# Mutating a minibinder against Immunity protein 50

The starting design was a 79-residue minibinder, modelled with its fifth strand lying alongside a strand of the target and its second helix lending support. The target was Immunity protein 50 of a polymorphic toxin system from Paenibacillus, possibly just one domain of it. All structures and outcomes here are computed predictions, not laboratory measurements.

Target sequence: MLPLSNKITLSSIDNSAKLELATRYLVRIKFTFGLTAVTKFRSHTSHFCVRKEQIEDFVHCINSQEKVIELQVNDSDGYIRIQFQKNNIIVRAQISGSYEDNIYIEFITGSKALLKFTGGLRDLLSFEDAY

Starting binder: MSRLVEELRRDGFEIESDGEKYRVRRRGRVVEIEVRDPLVIARFPVRRGRSERVFTQEAFLDDEEDIEILLRRVRRVLS

Predicted complex (target, then binder):
Amino acid sequence: MLPLSNKITLSSIDNSAKLELATRYLVRIKFTFGLTAVTKFRSHTSHFCVRKEQIEDFVHCINSQEKVIELQVNDSDGYIRIQFQKNNIIVRAQISGSYEDNIYIEFITGSKALLKFTGGLRDLLSFEDAY
Amino acid sequence: MSRLVEELRRDGFEIESDGEKYRVRRRGRVVEIEVRDPLVIARFPVRRGRSERVFTQEAFLDDEEDIEILLRRVRRVLS
Repeated sequence: MLPLSNKITLSSIDNSAKLELATRYLVRIKFTFGLTAVTKFRSHTSHFCVRKEQIEDFVHCINSQEKVIELQVNDSDGYIRIQFQKNNIIVRAQISGSYEDNIYIEFITGSKALLKFTGGLRDLLSFEDAY
Repeated sequence: MSRLVEELRRDGFEIESDGEKYRVRRRGRVVEIEVRDPLVIARFPVRRGRSERVFTQEAFLDDEEDIEILLRRVRRVLS
């Protein structure tokens, strides 16, 4: 059996940080992820619930390279934000669940890593449409 | 969990168990189901071009509606 990951990953250029979306669909809560922010010494995960249309729009806006693109959690302050700035792709995210669990992460990613990330999101949308 | 496995066997799926993990198989396709109280986690391998990706779905172990929704997806993936 191949060691397969259920994670859709976006890494920084220097591999010091990453975001991981684990496809965790609670059967009655649509598009629930475990969103994990990972650094050298720490990882922190919370639920990240969004609608299908938000994922579709997020991917579309990234492909169109809009100035600032955001995927906002519906029921908390959590988000993933992509900003194209000159030659940099800046990733910002807030891992939010409760007051004491708020984590902010910021890093620079590459265009290839971003393409793999949006590709993973498209694969998820295709799976949901098929099954 | 015994009800879920019984229904899948009744449907004709081959099931191998290893502790809290079950491999549910039909026609060369496999779904992995893992019990992690209070959840049941199904893992669906899906081929995308030359790579394979895994998608997961979670259901509450003691919720009959959750389990029925999970079973429906397992059946569709393995059909």

The binder's E58 paired its backbone with the target's Y25 and V27 and formed a salt bridge with R24. The binder's F44, V46, F55 and V77 gathered around F127 on a target helix, while its D63, E65 and D66 met the target's R28.

Every mutation below was made in the binder, and each variant was built on and compared with the incumbent, the best design so far.

## V46->I + D63->Q + R73->L

Given V46->I + D63->Q + R73->L, the binder was predicted to bind less strongly, so the starting design stayed. V46 and R73 had rested against the target's F127, while D63 and R73 had formed salt bridges with its R28 and E128. The variant could not be placed reliably. Removing those charges may have hurt, but no mutation was tested alone.

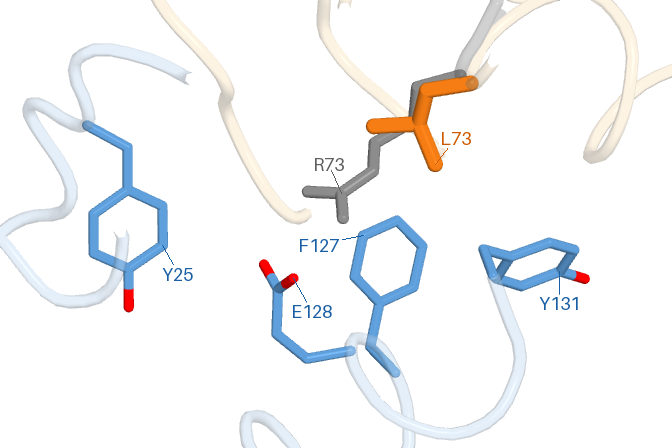
R73->L near the target's Y25, F127, E128 and Y131, with the old side chain gray, the new one orange and target residues blue. Dashes in these pictures mark polar contacts in a single prediction; the text follows the consensus of the predictions, so the two can differ.

## E58->H

As a result of E58->H, much of the predicted affinity was lost, and the mutation was dropped. No dependable binding pose remained. Histidine can still make backbone hydrogen bonds but lacks glutamate's negative charge, which points to the salt bridge with the target's R24 as the likely loss.

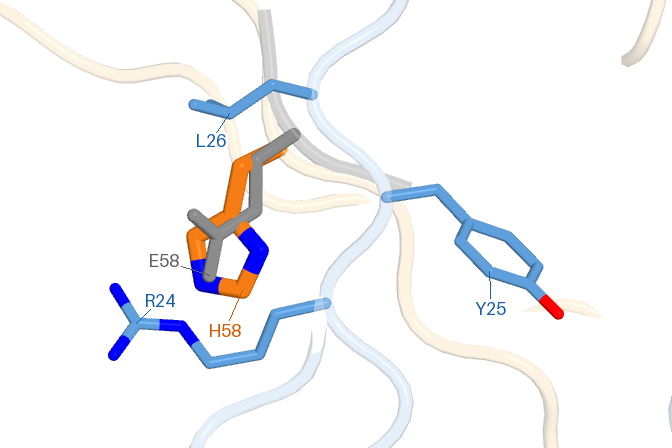
E58->H, overlaid on the incumbent's pose, beside the target's R24, Y25 and L26.

## V54->I + Q57->M + E58->A

The change was V54->I + Q57->M + E58->A, and the modelled hold was far looser, leaving the incumbent in place. V54 had touched the target's L4, and Q57 its Y25 and V27. The new complex was too uncertain to read. Alanine cannot form the salt bridge with R24, though the other mutations may also have contributed.

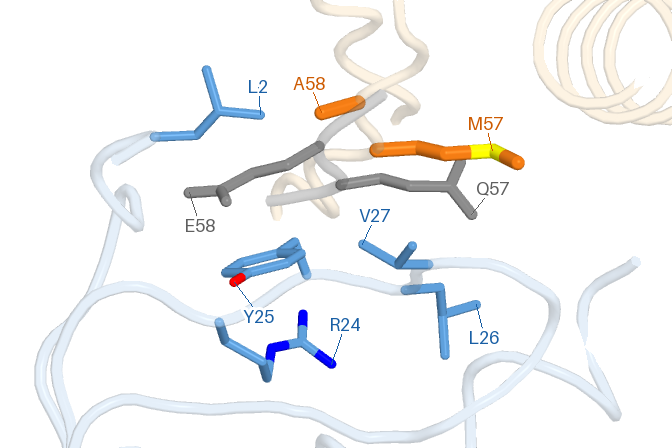
E58->A and Q57->M among the target's R24, Y25, L26 and V27.

## F55->Y

Put simply, F55->Y was predicted to make the binder stick about as well as before, and it was not adopted. The ring stayed against the target's D123, L124 and F127, gaining hydrogen bonds to the backbone of D123 and L124 but leaving T23. Burying a hydroxyl means stripping away its water, which may have offset the new bonds.

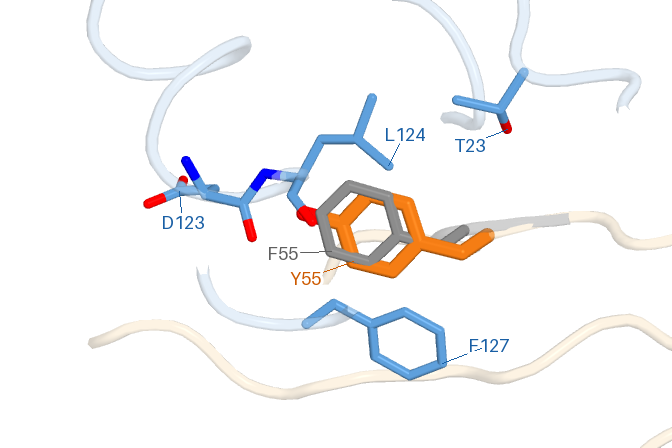
F55->Y with the target's T23, D123, L124 and F127.

## F55->Y + T56->I + F60->M

With F55->Y + T56->I + F60->M in place, the target was engaged better in the prediction, and this variant became the incumbent. Y55 hydrogen-bonded to the backbone of the target's L124. I56 gave up threonine's side-chain bond to T23, kept the backbone one and packed against N6. F60 had only grazed L26, and M60 found no lasting partner.

Since tyrosine alone had been neutral, isoleucine is a plausible contributor: it suits a strand and adds nonpolar surface. Its effect was not isolated, however.

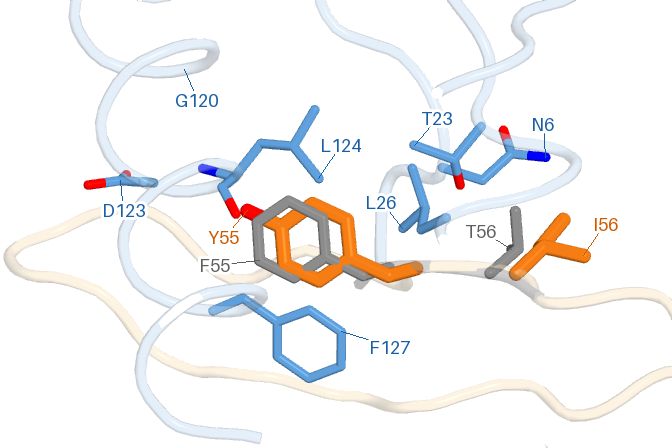
F55->Y and T56->I near the target's N6, T23, D123, L124 and F127.

## R50->W + V54->L

The model suggested that R50->W + V54->L left affinity far higher, and both mutations were carried forward. Position 50, in a loop, had no consistent target contact before or after. V54 had packed against the target's L4 and N6; L54 also reached S5, and its backbone bonded to T23 instead of S5.

The whole binder shifted, bringing its R53 against the target's D123 and losing the bond between Y55 and L124. Leucine's longer reach may have suited this new seating, although an indirect role for W50 cannot be excluded.

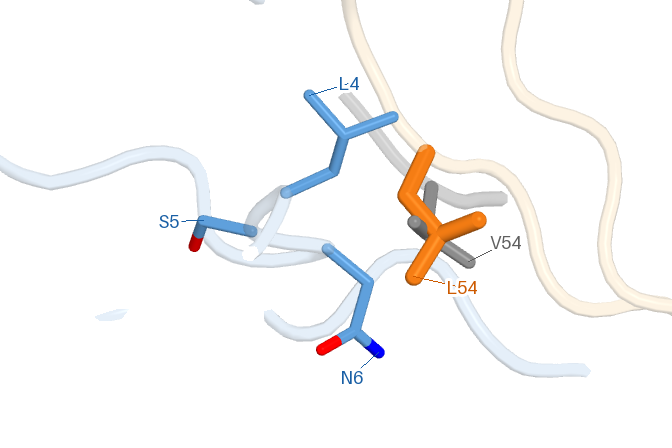
V54->L alongside the target's L4, S5 and N6.

## L54->I + I69->S

Edited by L54->I + I69->S, the binder was expected to bind far less strongly, and neither mutation was kept. No trustworthy pose emerged. Isoleucine branches closer to the backbone than leucine and may have fitted poorly along the target's L4 to N6. Small, polar serine also removed the nonpolar side chain that had covered the target's V27.

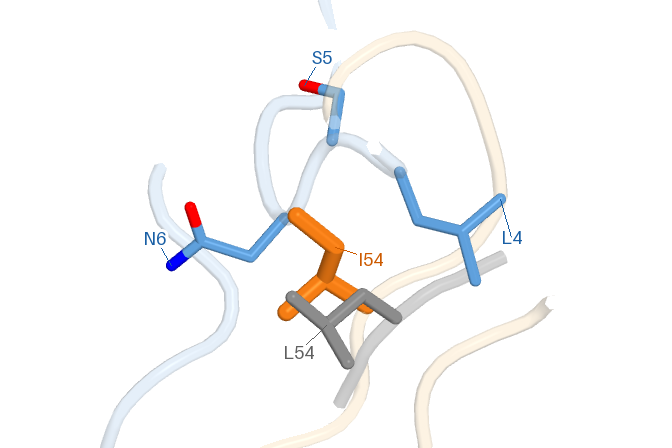
L54->I, overlaid on the incumbent's pose, by the target's L4, S5 and N6.

## V77->F

V77->F brought a gain in predicted affinity and joined the incumbent. Both side chains packed against the target's Y131 from the binder's second helix, but phenylalanine offers a broad aromatic face that may match tyrosine better. Elsewhere, the binder's R47 reached the target's L4, and R53 left D123 to touch I8 and hydrogen-bond to the backbone of K7. The benefit may therefore have been partly indirect.

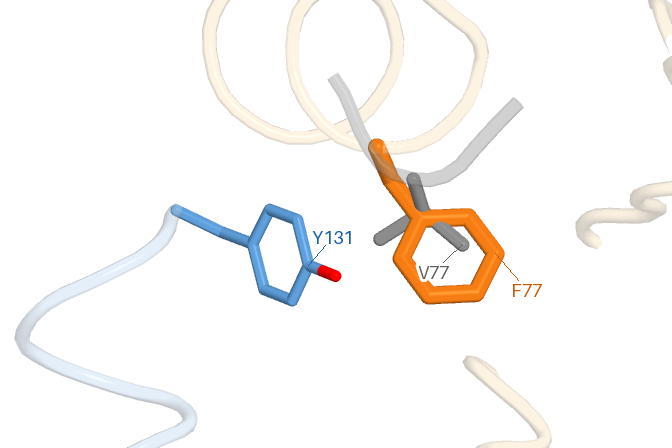
V77->F next to the target's Y131.

## S51->V + E58->I + E65->R

The change here was S51->V + E58->I + E65->R; the computed grip was looser, and the incumbent stood. V51 touched the target's D123 but could not repeat serine's hydrogen bond. I58 still packed against R24, without the salt bridge or the backbone pairing to Y25 and V27. R65 put a positive charge near the target's R28, where glutamate had supplied attraction. Any of these lost polar interactions could have mattered.

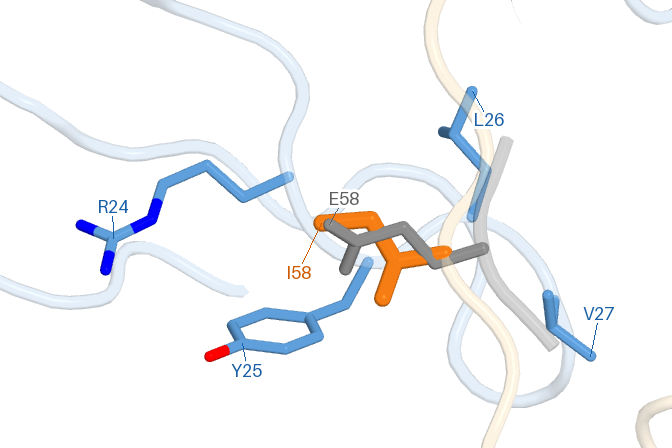
E58->I with the target's R24, Y25, L26 and V27.

## S51->Y + L54->H + I56->V

In short, S51->Y + L54->H + I56->V made the modelled binder stick less tightly, and the variant was set aside. Y51 traded the hydrogen bond with the target's D123 for contact with P3 and S5. H54 and V56 preserved their backbone bonds, but both lost contact with N6. This suggests that side-chain fit mattered on top of strand pairing, though the mutations' shares are unknown.

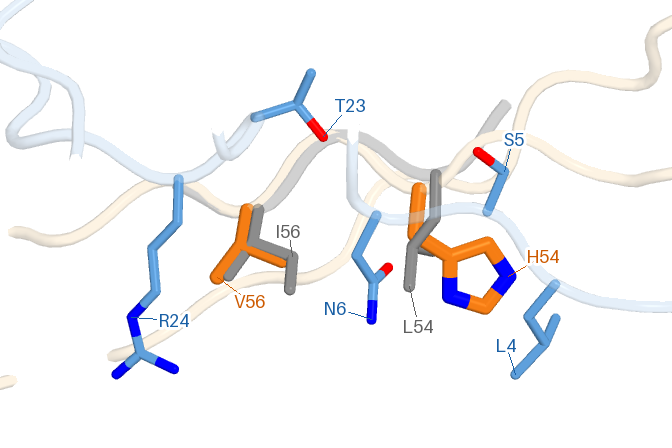
L54->H and I56->V near the target's L4, S5, N6, T23 and R24.

## E58->K + R73->H

With E58->K + R73->H installed, predicted engagement was far worse than the incumbent's, so neither was retained. The binder had no convincing placement. Lysine reversed the charge facing the target's R24, while the shorter, mostly neutral histidine replaced an arginine that had paired with E128 and leaned on Y131. Disrupting these charge pairs is a likely explanation.

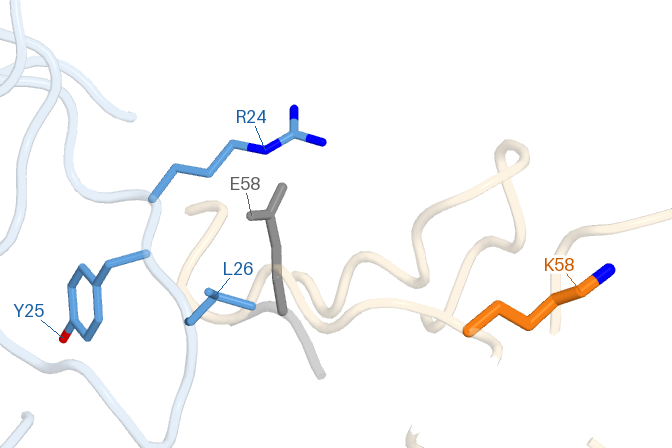
E58->K, overlaid on the incumbent's pose, near the target's R24, Y25 and L26.

## Y55->E

According to the model, Y55->E left affinity far lower, and tyrosine stayed. Its ring had nestled among the target's T23, L124 and F127, with a hydrogen bond to the backbone of D123. Glutamate yielded no reliable complex, probably because it removed the ring and brought a negative charge to a largely nonpolar patch beside an aspartate.

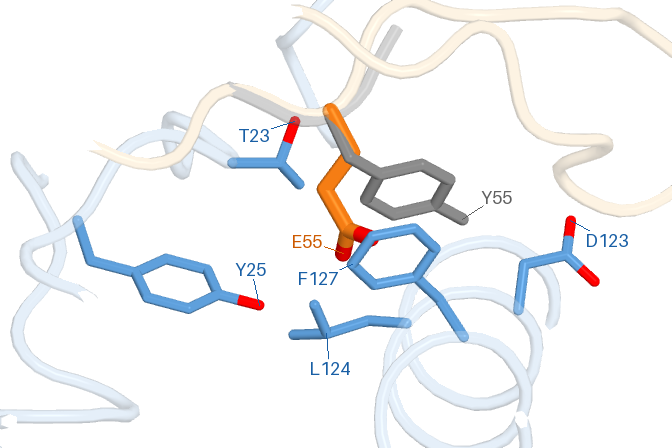
Y55->E, overlaid on the incumbent's pose, among the target's T23, D123, L124 and F127.

## Y55->F + I56->N + F77->V

Carrying Y55->F + I56->N + F77->V, the binder was predicted to bind far more weakly, and the incumbent remained. The pose was too uncertain to assign contacts. F55 and V77 were returns to starting residues, the latter undoing an earlier gain at the target's Y131. Asparagine, polar and less suited to strands, replaced an isoleucine that had packed against N6 and R24, plausibly adding to the loss.

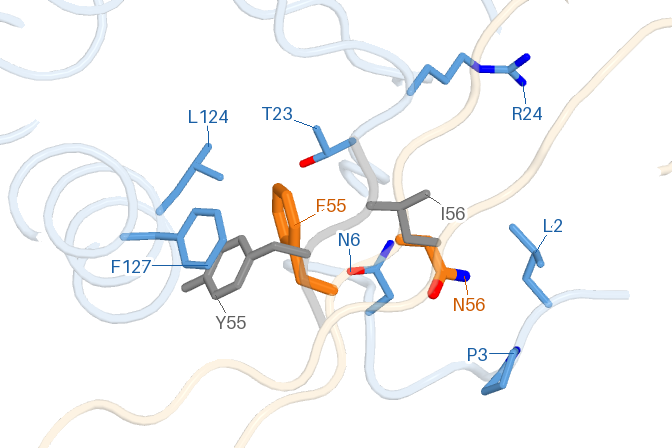
Y55->F and I56->N with the target's N6, T23, R24, L124 and F127.

## P45->V + A59->G

As a result of P45->V + A59->G, computed affinity fell, and the pair was discarded. V45 made fuller contact with the target's L4 than proline had, while G59, like alanine, only brushed L26 and V27. The binder's R47 lost L4, and its Q57 lost a hydrogen bond to Y25. The contacts at the mutated sites do not explain the decline; glycine may have made the strand too flexible.

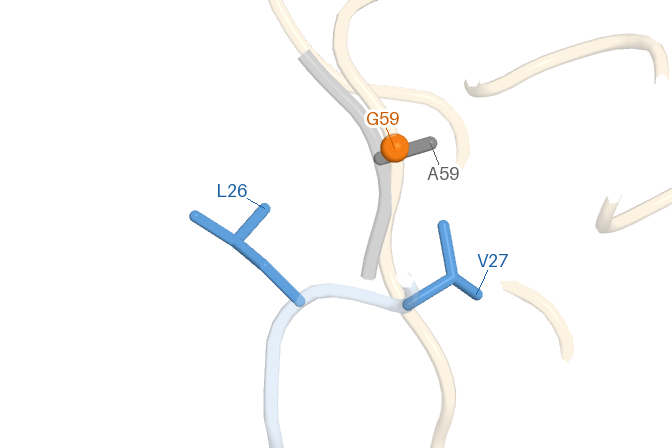
A59->G beside the target's L26 and V27.

## R53->F

The change was R53->F, and the predicted hold was much looser, so arginine was retained. R53 had packed against the target's I8 and T23 and hydrogen-bonded to the backbone of K7. F53 lay against D123 and L124 instead, and the neighbouring Y55 switched its hydrogen bond from D123 to E128. The ring found a surface, but apparently could not replace arginine's long reach and polar tip.

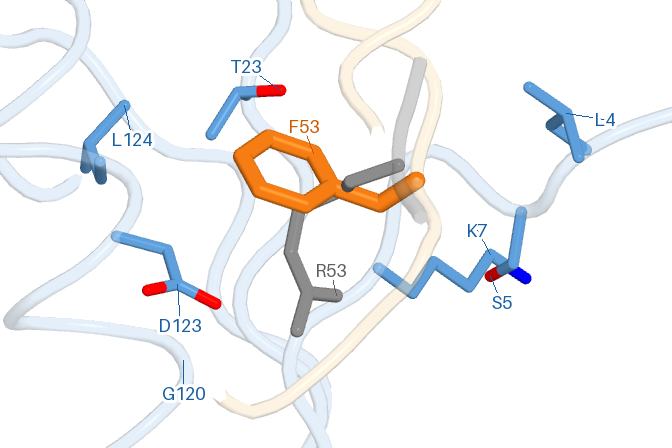
R53->F among the target's K7, T23, D123 and L124.

## F77->L

Simply put, F77->L was expected to make the binder stick far less tightly, and it was not taken forward. Phenylalanine had rested on the target's Y131, whereas leucine gave no credible pose. With valine also inferior here, the position seems to favor an aromatic ring over nonpolar character alone, though that does not explain the size of the drop.

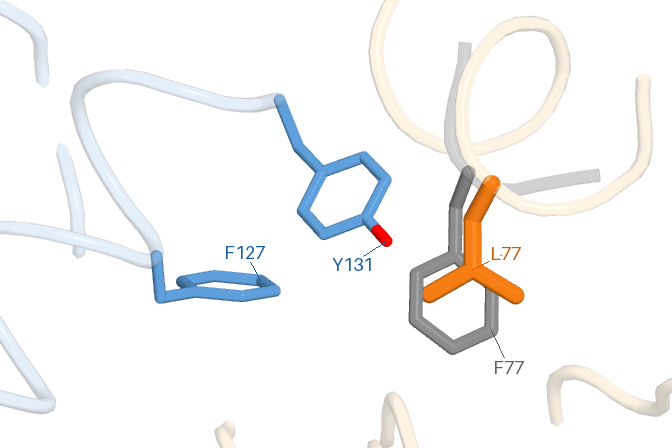
F77->L near the target's F127 and Y131.

## R53->E + I56->L

With R53->E + I56->L in place, the modelled binder engaged the target far worse than the incumbent, which stayed. E53 lost arginine's contacts with the target's K7, I8 and T23. L56 only skimmed N6 and R24 and no longer paired its backbone with T23 and Y25. The binder shifted, and L54 also lost its bond to T23, suggesting that the strand had partly come away.

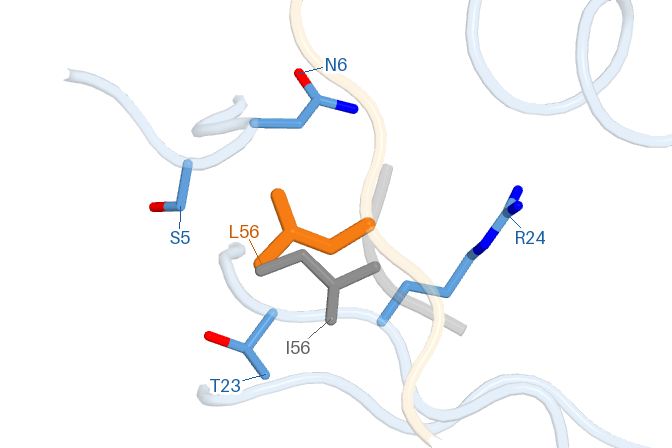
I56->L by the target's S5, N6, T23 and R24.

## I56->M + A59->L + E65->M

The model suggested that I56->M + A59->L + E65->M left affinity much lower, and none was kept. M56 retained the target's N6 and a backbone bond to T23, but lost R24 and the pairing with Y25. L59 gained contact with Y25, while M65 gave up glutamate's salt bridge with R28. Flexible methionine may have braced the strand less well than isoleucine, though the lost charge could matter as much.

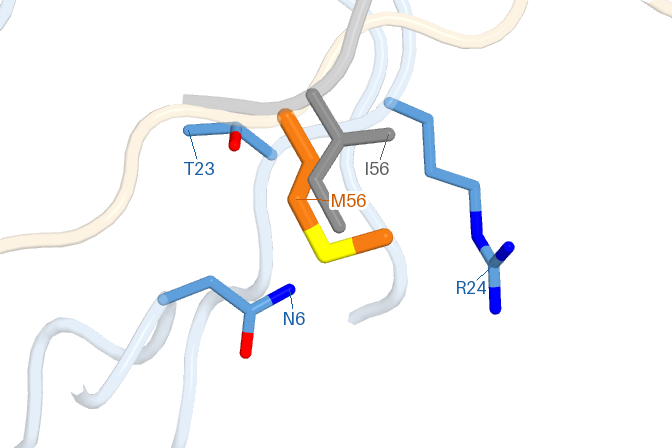
I56->M with the target's N6, T23 and R24.

## The final design

The best design overall carried R50->W + V54->L + F55->Y + T56->I + F60->M + V77->F. It was predicted to bind far more strongly than the start, with a confidently modelled interface.

Final binder: MSRLVEELRRDGFEIESDGEKYRVRRRGRVVEIEVRDPLVIARFPVRRGWSERLYIQEAMLDDEEDIEILLRRVRRFLS

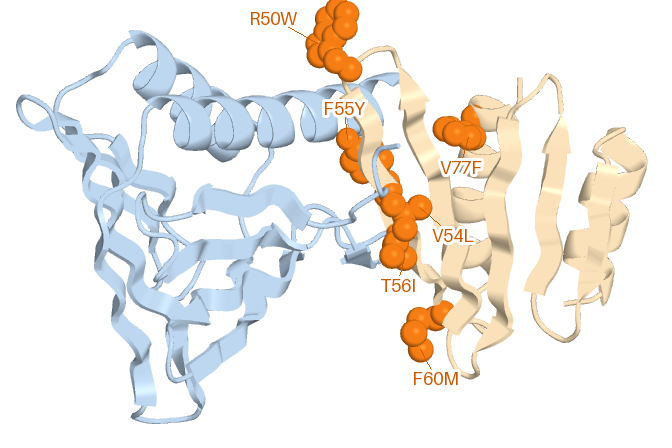
The whole final complex, with the target pale blue, the binder pale orange and side chains that differ from the start as orange spheres.

## What this target wants from a binder

The predictions favor a binder strand that pairs with the target's T23 to V27 and also reaches L4 to I8. Along it, they favor arginine at binder position 53 for the backbone of the target's K7, an aromatic ring at 55 for L124 and F127, and glutamate at 58 for R24. Leucine at 54 and isoleucine at 56 did best against the region around the target's N6, although both were only tested alongside other mutations.

In the binder's second helix, the predictions favor phenylalanine at 77 against the target's Y131. With less direct evidence, they support nonpolar side chains at 44 and 46 for F127 and at 69 for V27, acids at 63, 65 and 66 around R28, and arginine at 73 facing E128.

They argue against removing the negative charge at 58, placing one at 55, or replacing the arginine at 53. Even swaps between nonpolar residues call for care, since leucine at 77 fared far worse in the model than phenylalanine.